Side-chain substitutions in a minibinder against MsrA

The target is peptide methionine sulfoxide reductase MsrA.

Target sequence: MAKAYFAAGCFWGIQQRFSRLDGVEKTTVGYMGGVTDSPEYESVCTGKTGHAEVVEVDYDSSVIDFGSLLSYFFDWHDPTEVNRQGPDIGTQYRTAIFPQTDKQLSKAEEKINQLSRSGRYSRPIATNIERADNFWPAEDYHQHYLNKRGHGH

Starting binder sequence: QLFKITKEEMEEYLEKFYAYMDNGDIKAAKEVAKELVKNFDSEEEFEEAHEEYGEISSSLRFYAIKVFEQ

All structures here are computed models, and all binding outcomes are predictions drawn from them, not measurements.

The first trial changes E to V at position 55, in a binder loop where the glutamate only grazes target P87. The modelled interface improves, and this variant becomes the template, the best design so far and the basis for further substitutions. Valine is just as marginal a partner for P87, but binder S57 now rests against target D88, so the benefit may come from how the loop settles.

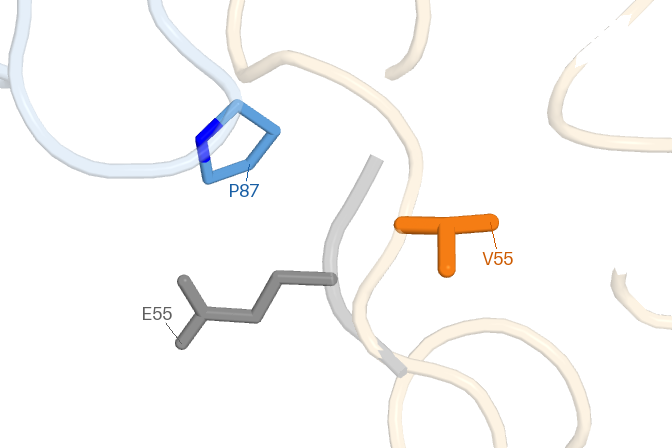
E to V at position 55 near target P87, with the old side chain gray, the new one orange and target residues blue. Throughout, dashed lines are the polar contacts of just the one model drawn; a bond that most other predictions lack is treated as absent in the text.

Next comes D to Q at position 22 in helix 1, where the aspartate has a backbone hydrogen bond with target K48. Predicted binding is improved, and Q22 joins the template. The backbone bond persists, while binder R61 gains a hydrogen bond to target H151. The effect may be indirect, perhaps a small adjustment in how the binder sits.

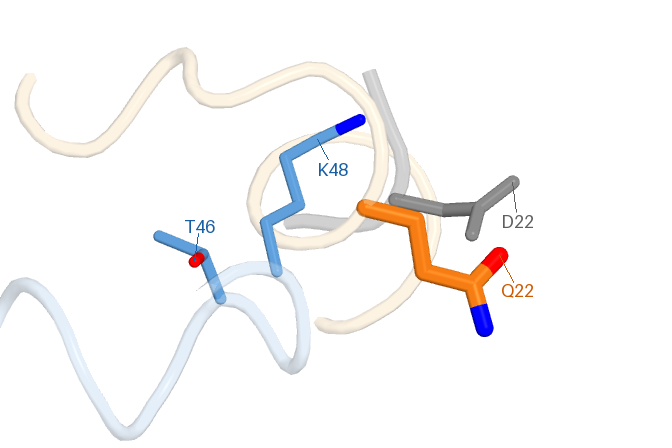
D to Q at position 22, with target T46 and K48.

Back in the loop, I to R at position 56 replaces an isoleucine that lightly brushes target P87. The substitution is predicted to be severely damaging and is dropped. The model can no longer place the binder reliably. So faint a contact hardly explains this, though isoleucine may help shape the loop.

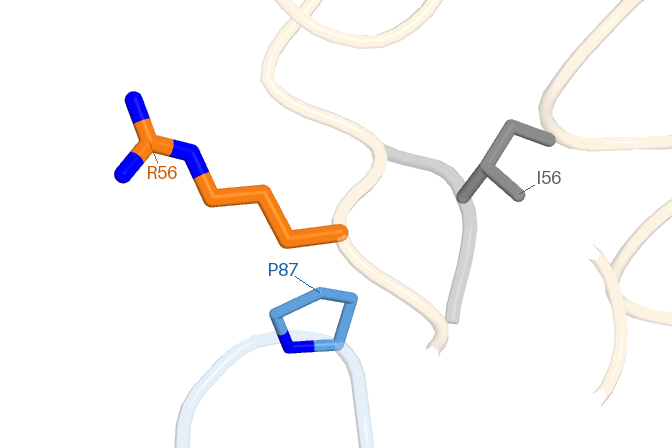
I to R at position 56 near target P87, with the variant overlaid on the template's pose.

In helix 3, E to W at position 43 replaces a glutamate that forms a salt bridge with target R149. The modelled interaction gets much weaker, so E43 stays. Tryptophan finds no stable partner, and binder I65 also loses its contact with R149. The charge pair probably helps hold that flexible arginine where other binder residues can reach it.

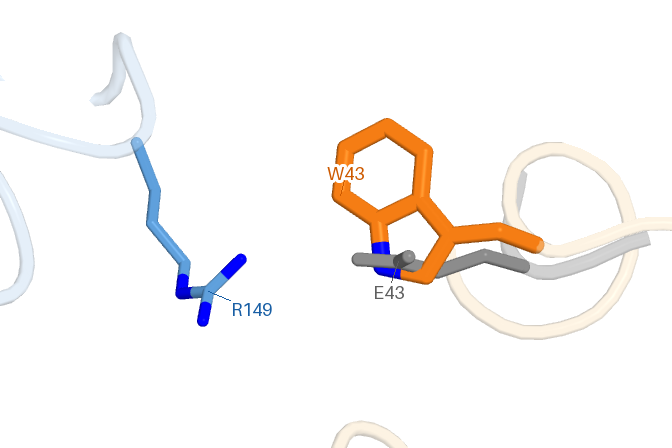
E to W at position 43, with target R149.

The next trial makes S to L at position 58 in helix 4. This serine lies against target C10 and hydrogen bonds to target D88 through both backbone and side chain. Leucine is computed to be highly unfavorable and is rejected. No dependable binding arrangement emerges, plausibly because leucine lacks the hydroxyl and needs more room than the site offers.

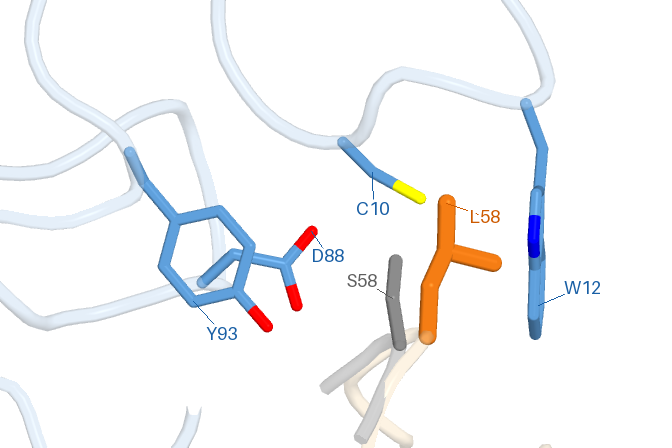
S to L at position 58, among target C10, W12, D88 and Y93.

With E to L at position 47, helix 3 exchanges a glutamate that only just reaches target H151. Predicted binding is reduced, and the template stands. Leucine skims target R149, and the hydrogen bond from binder R61 to target H151 disappears. An acidic side chain seems better suited to this polar, positively charged neighborhood.

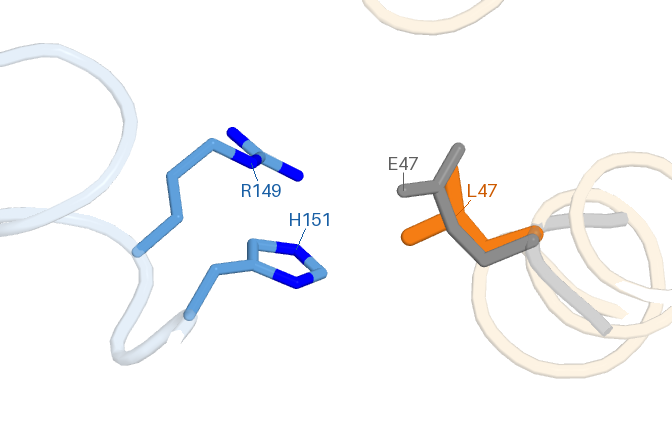
E to L at position 47, with target R149 and H151.

In helix 1, M to H at position 21 alters a side chain nestled against target C45 and T46. The modelled interface deteriorates sharply, so methionine is retained. The variant's placement is uncertain. A rigid, polar ring probably cannot follow this surface as a flexible, nonpolar chain does.

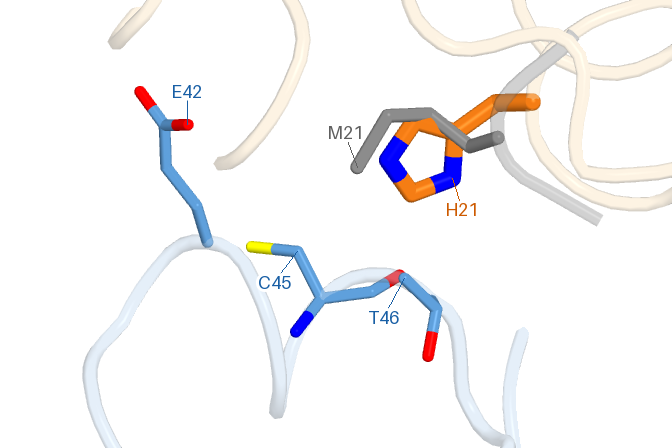
M to H at position 21, with target E42, C45 and T46.

The substitution F to R at position 62 acts on helix 4, where phenylalanine sits among target W12, Y41, Y141 and H142. Predicted binding is greatly reduced, and F62 is kept. The model finds no convincing complex. The likely cost is twofold: the aromatic pocket loses a matching ring, and a charge would have to shed water to enter it.

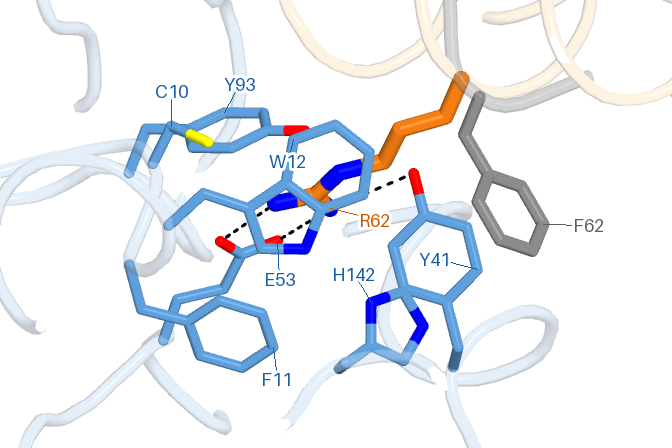
F to R at position 62, among target C10, F11, W12, Y41, E53, Y93 and H142.

Further along that helix, E to Q at position 69 modifies a residue with a hydrogen bond to target Y141 and a salt bridge to target R149. The modelled interaction gets weaker, leaving the template as it is. Glutamine makes only glancing contact with either partner. Since the two side chains are nearly the same size, the negative charge is probably what matters.

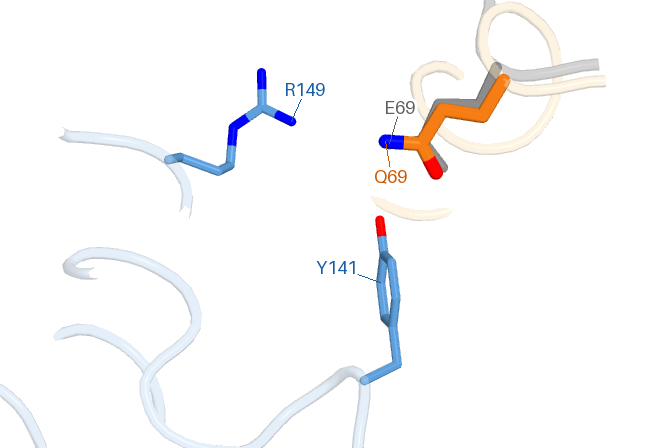
E to Q at position 69, with target Y141 and R149.

Another loop trial makes I to V at position 56, shortening the isoleucine at the fringe of target P87. This is computed to be unfavorable and is not adopted. Valine keeps the same faint contact, so the interface offers no clear explanation. Together with the arginine result, it suggests that the loop depends on isoleucine's particular size and shape.

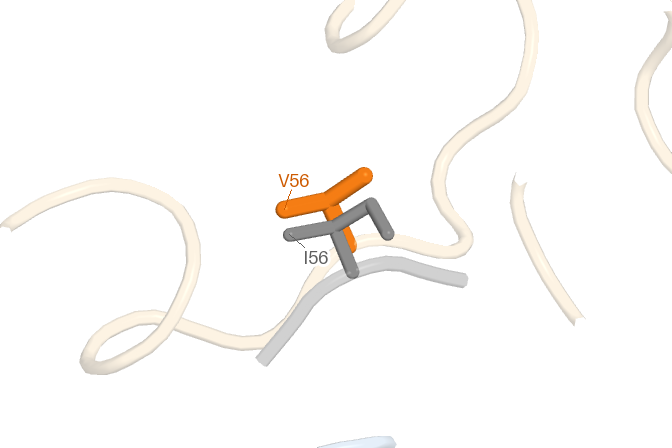
I to V at position 56, with no target residue close enough to be drawn.

In helix 4, S to H at position 59 replaces a serine in light contact with target Y41, C45, D88 and Y93. The modelled interface deteriorates markedly, and serine stays. Histidine presses against Y41 and C45, but binder M21 loses target C45, binder Q22 its bond with target K48, and binder I26 its contact with target E42. The larger ring appears to pry neighboring parts of the interface apart.

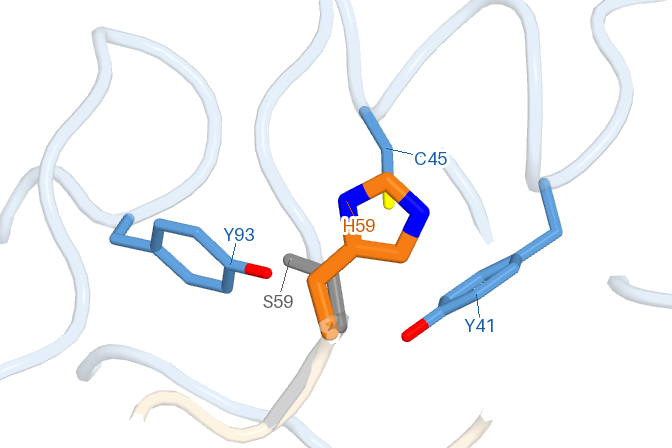
S to H at position 59, with target Y41, C45 and Y93.

The same lightly engaged serine is then changed by S to N at position 59. This is predicted to be very damaging and is set aside. Asparagine hydrogen bonds to target Y41 and leans on target C45, so the contacts alone do not account for the result. Both replacements are larger than serine, which suggests that space is limited.

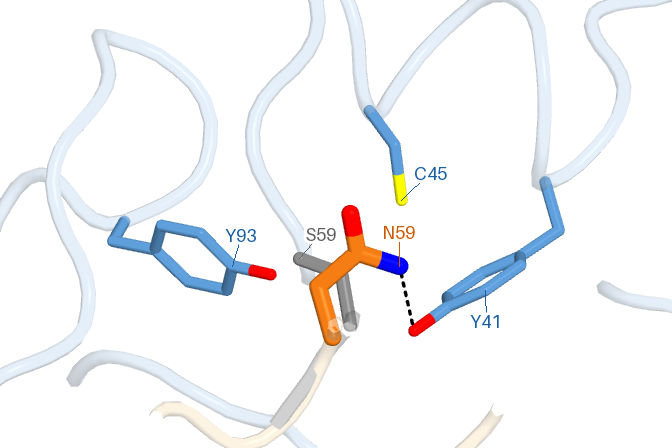
S to N at position 59, with target Y41, C45 and Y93.

In helix 1, Y to I at position 18 replaces a tyrosine that lies against target I89 and hydrogen bonds to the backbone of target P87 and I89. Predicted binding is greatly improved, and I18 enters the template. Isoleucine keeps the nonpolar contact with I89 without the hydrogen bonds. A compact hydrophobic group may fit this target loop better, and hydrogen bonds can be worth little when they merely replace bonds to water.

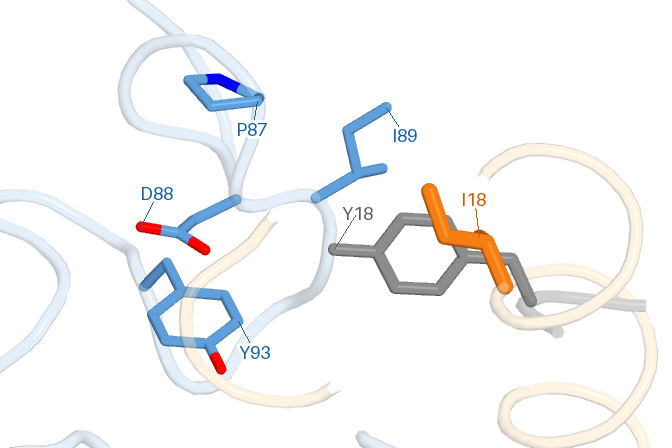
Y to I at position 18, with target P87, D88, I89 and Y93.

In this template, binder Y63 in helix 4 hydrogen bonds to target E42, and the trial is Y to N at position 63. The modelled interaction gets far weaker, so tyrosine remains. Asparagine has no lasting contact with the target, probably because it is too short. Binder S59 gains contact with target C45 and binder E69 a salt bridge with target R149, but these do not compensate.

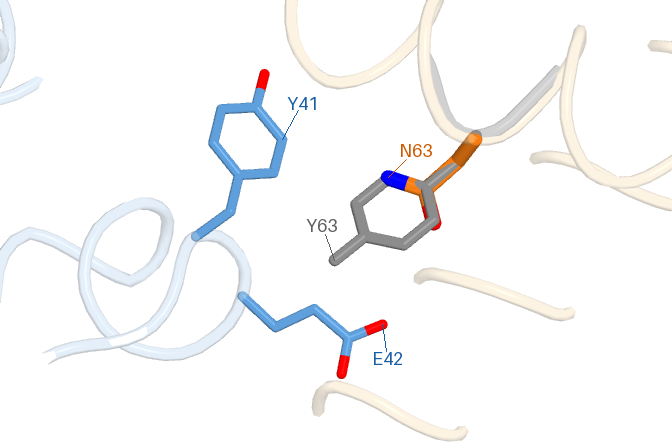
Y to N at position 63, with target Y41 and E42.

A further trial, Y to R at position 63, replaces the same partner of target E42. It is computed to be strongly unfavorable and is discarded. Although arginine could in principle pair with glutamate, the binder takes up no well-defined position. The site may need tyrosine's rigid ring to present a polar group at the proper distance.

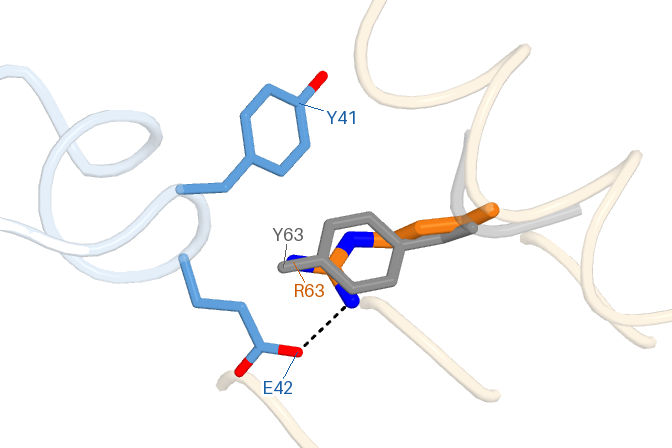
Y to R at position 63, with target Y41 and E42.

Returning to helix 1, M to Y at position 21 swaps out the methionine resting on target C45. Predicted binding is sharply reduced, and M21 is kept. The model yields no trustworthy arrangement of the pair. As with histidine, a stiff ring seems a poor substitute for a pliable chain.

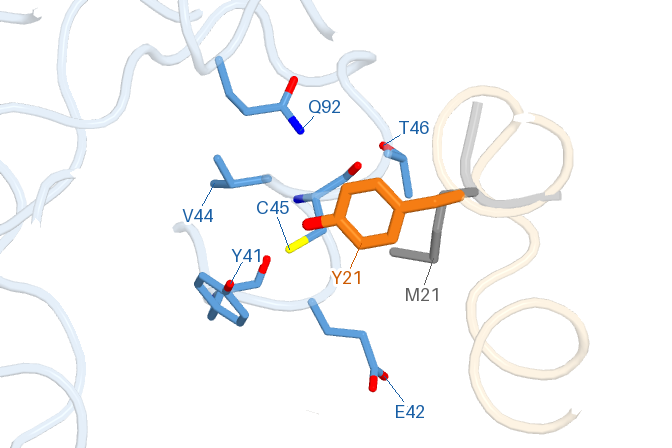
M to Y at position 21, overlaid on the template's pose, with target Y41, E42, V44, C45, T46 and Q92.

In helix 4, R to Y at position 61 replaces an arginine that now lies near target R149, also positively charged. The substitution is predicted to be advantageous and is carried forward. Tyrosine fits against target W12 and Y145 and hydrogen bonds to R149, while binder E69 regains its hydrogen bond to target Y141. Relief of charge repulsion and added aromatic contact probably both contribute.

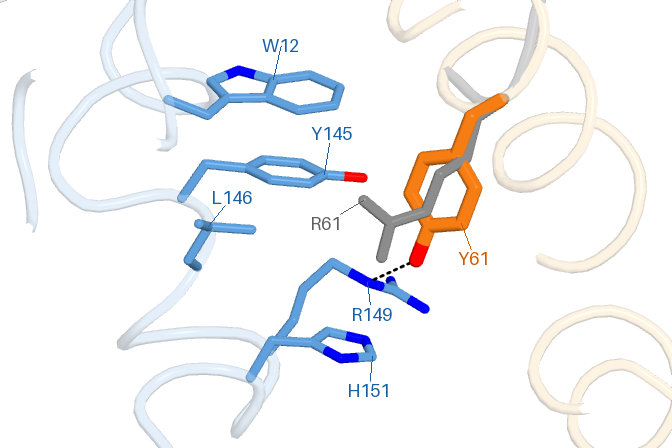
R to Y at position 61, with target W12, Y145, L146, R149 and H151.

Then Y to M at position 61 exchanges that tyrosine, with its contacts to target W12, Y145 and R149. The modelled interface deteriorates, so Y61 stays. Methionine only grazes W12, and binder E69 loses its bond to target Y141. Tyrosine thus seems to offer more than neutrality, with its ring and hydroxyl making useful contacts of their own.

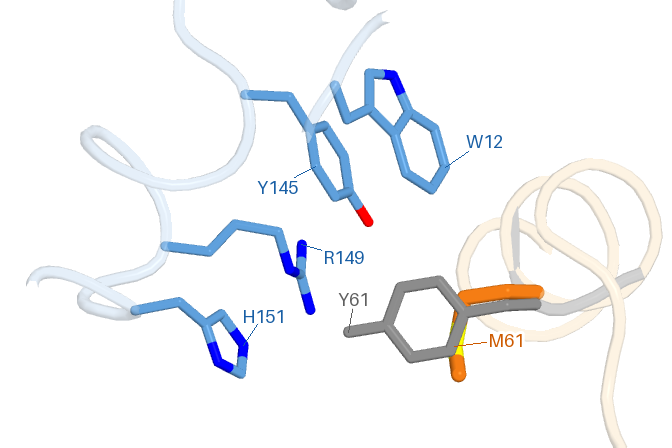
Y to M at position 61, with target W12, Y145, R149 and H151.

The best design overall combines Y to I at position 18, D to Q at position 22, E to V at position 55 and R to Y at position 61. Its predicted binding is greatly improved over the start, and its interface is modelled with confidence.

Final binder sequence: QLFKITKEEMEEYLEKFIAYMQNGDIKAAKEVAKELVKNFDSEEEFEEAHEEYGVISSSLYFYAIKVFEQ

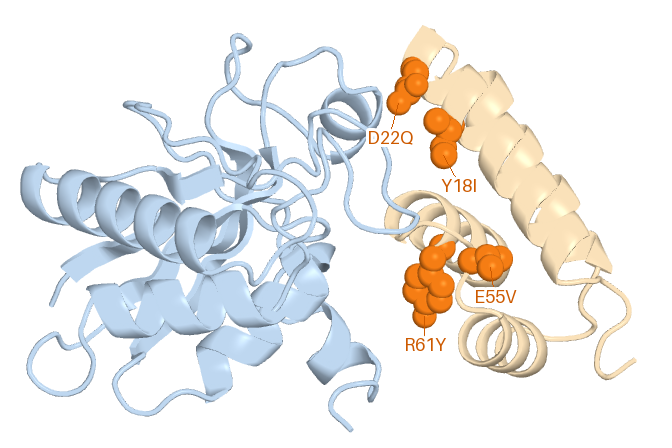
The whole final complex, with the target pale blue, the binder pale orange and side chains that differ from the start as orange spheres.

The predictions favor a binder anchored by helix 4, with F62 in the target's aromatic pocket, Y61 against target W12 and Y145, and a small S58 hydrogen bonding to target D88. Alongside, they favor nonpolar side chains without rings: binder I18 on target I89 and binder M21 on target C45. Target E42 is met by a hydrogen bond from binder Y63, and also by binder I26 and K30, which are not varied here. Around target R149, acidic residues are preferred at binder positions 43, 47 and 69. Binder Q22, V55 and I56 are favored too, probably for indirect reasons.

The models argue against enlarging the binder's serines at 58 and 59, putting rings at 21, placing arginine at 56, 61, 62 or 63, shortening the side chains at 56 or 63, and removing negative charge near target R149. Throughout, the fit of a side chain appears to count for more than an extra hydrogen bond.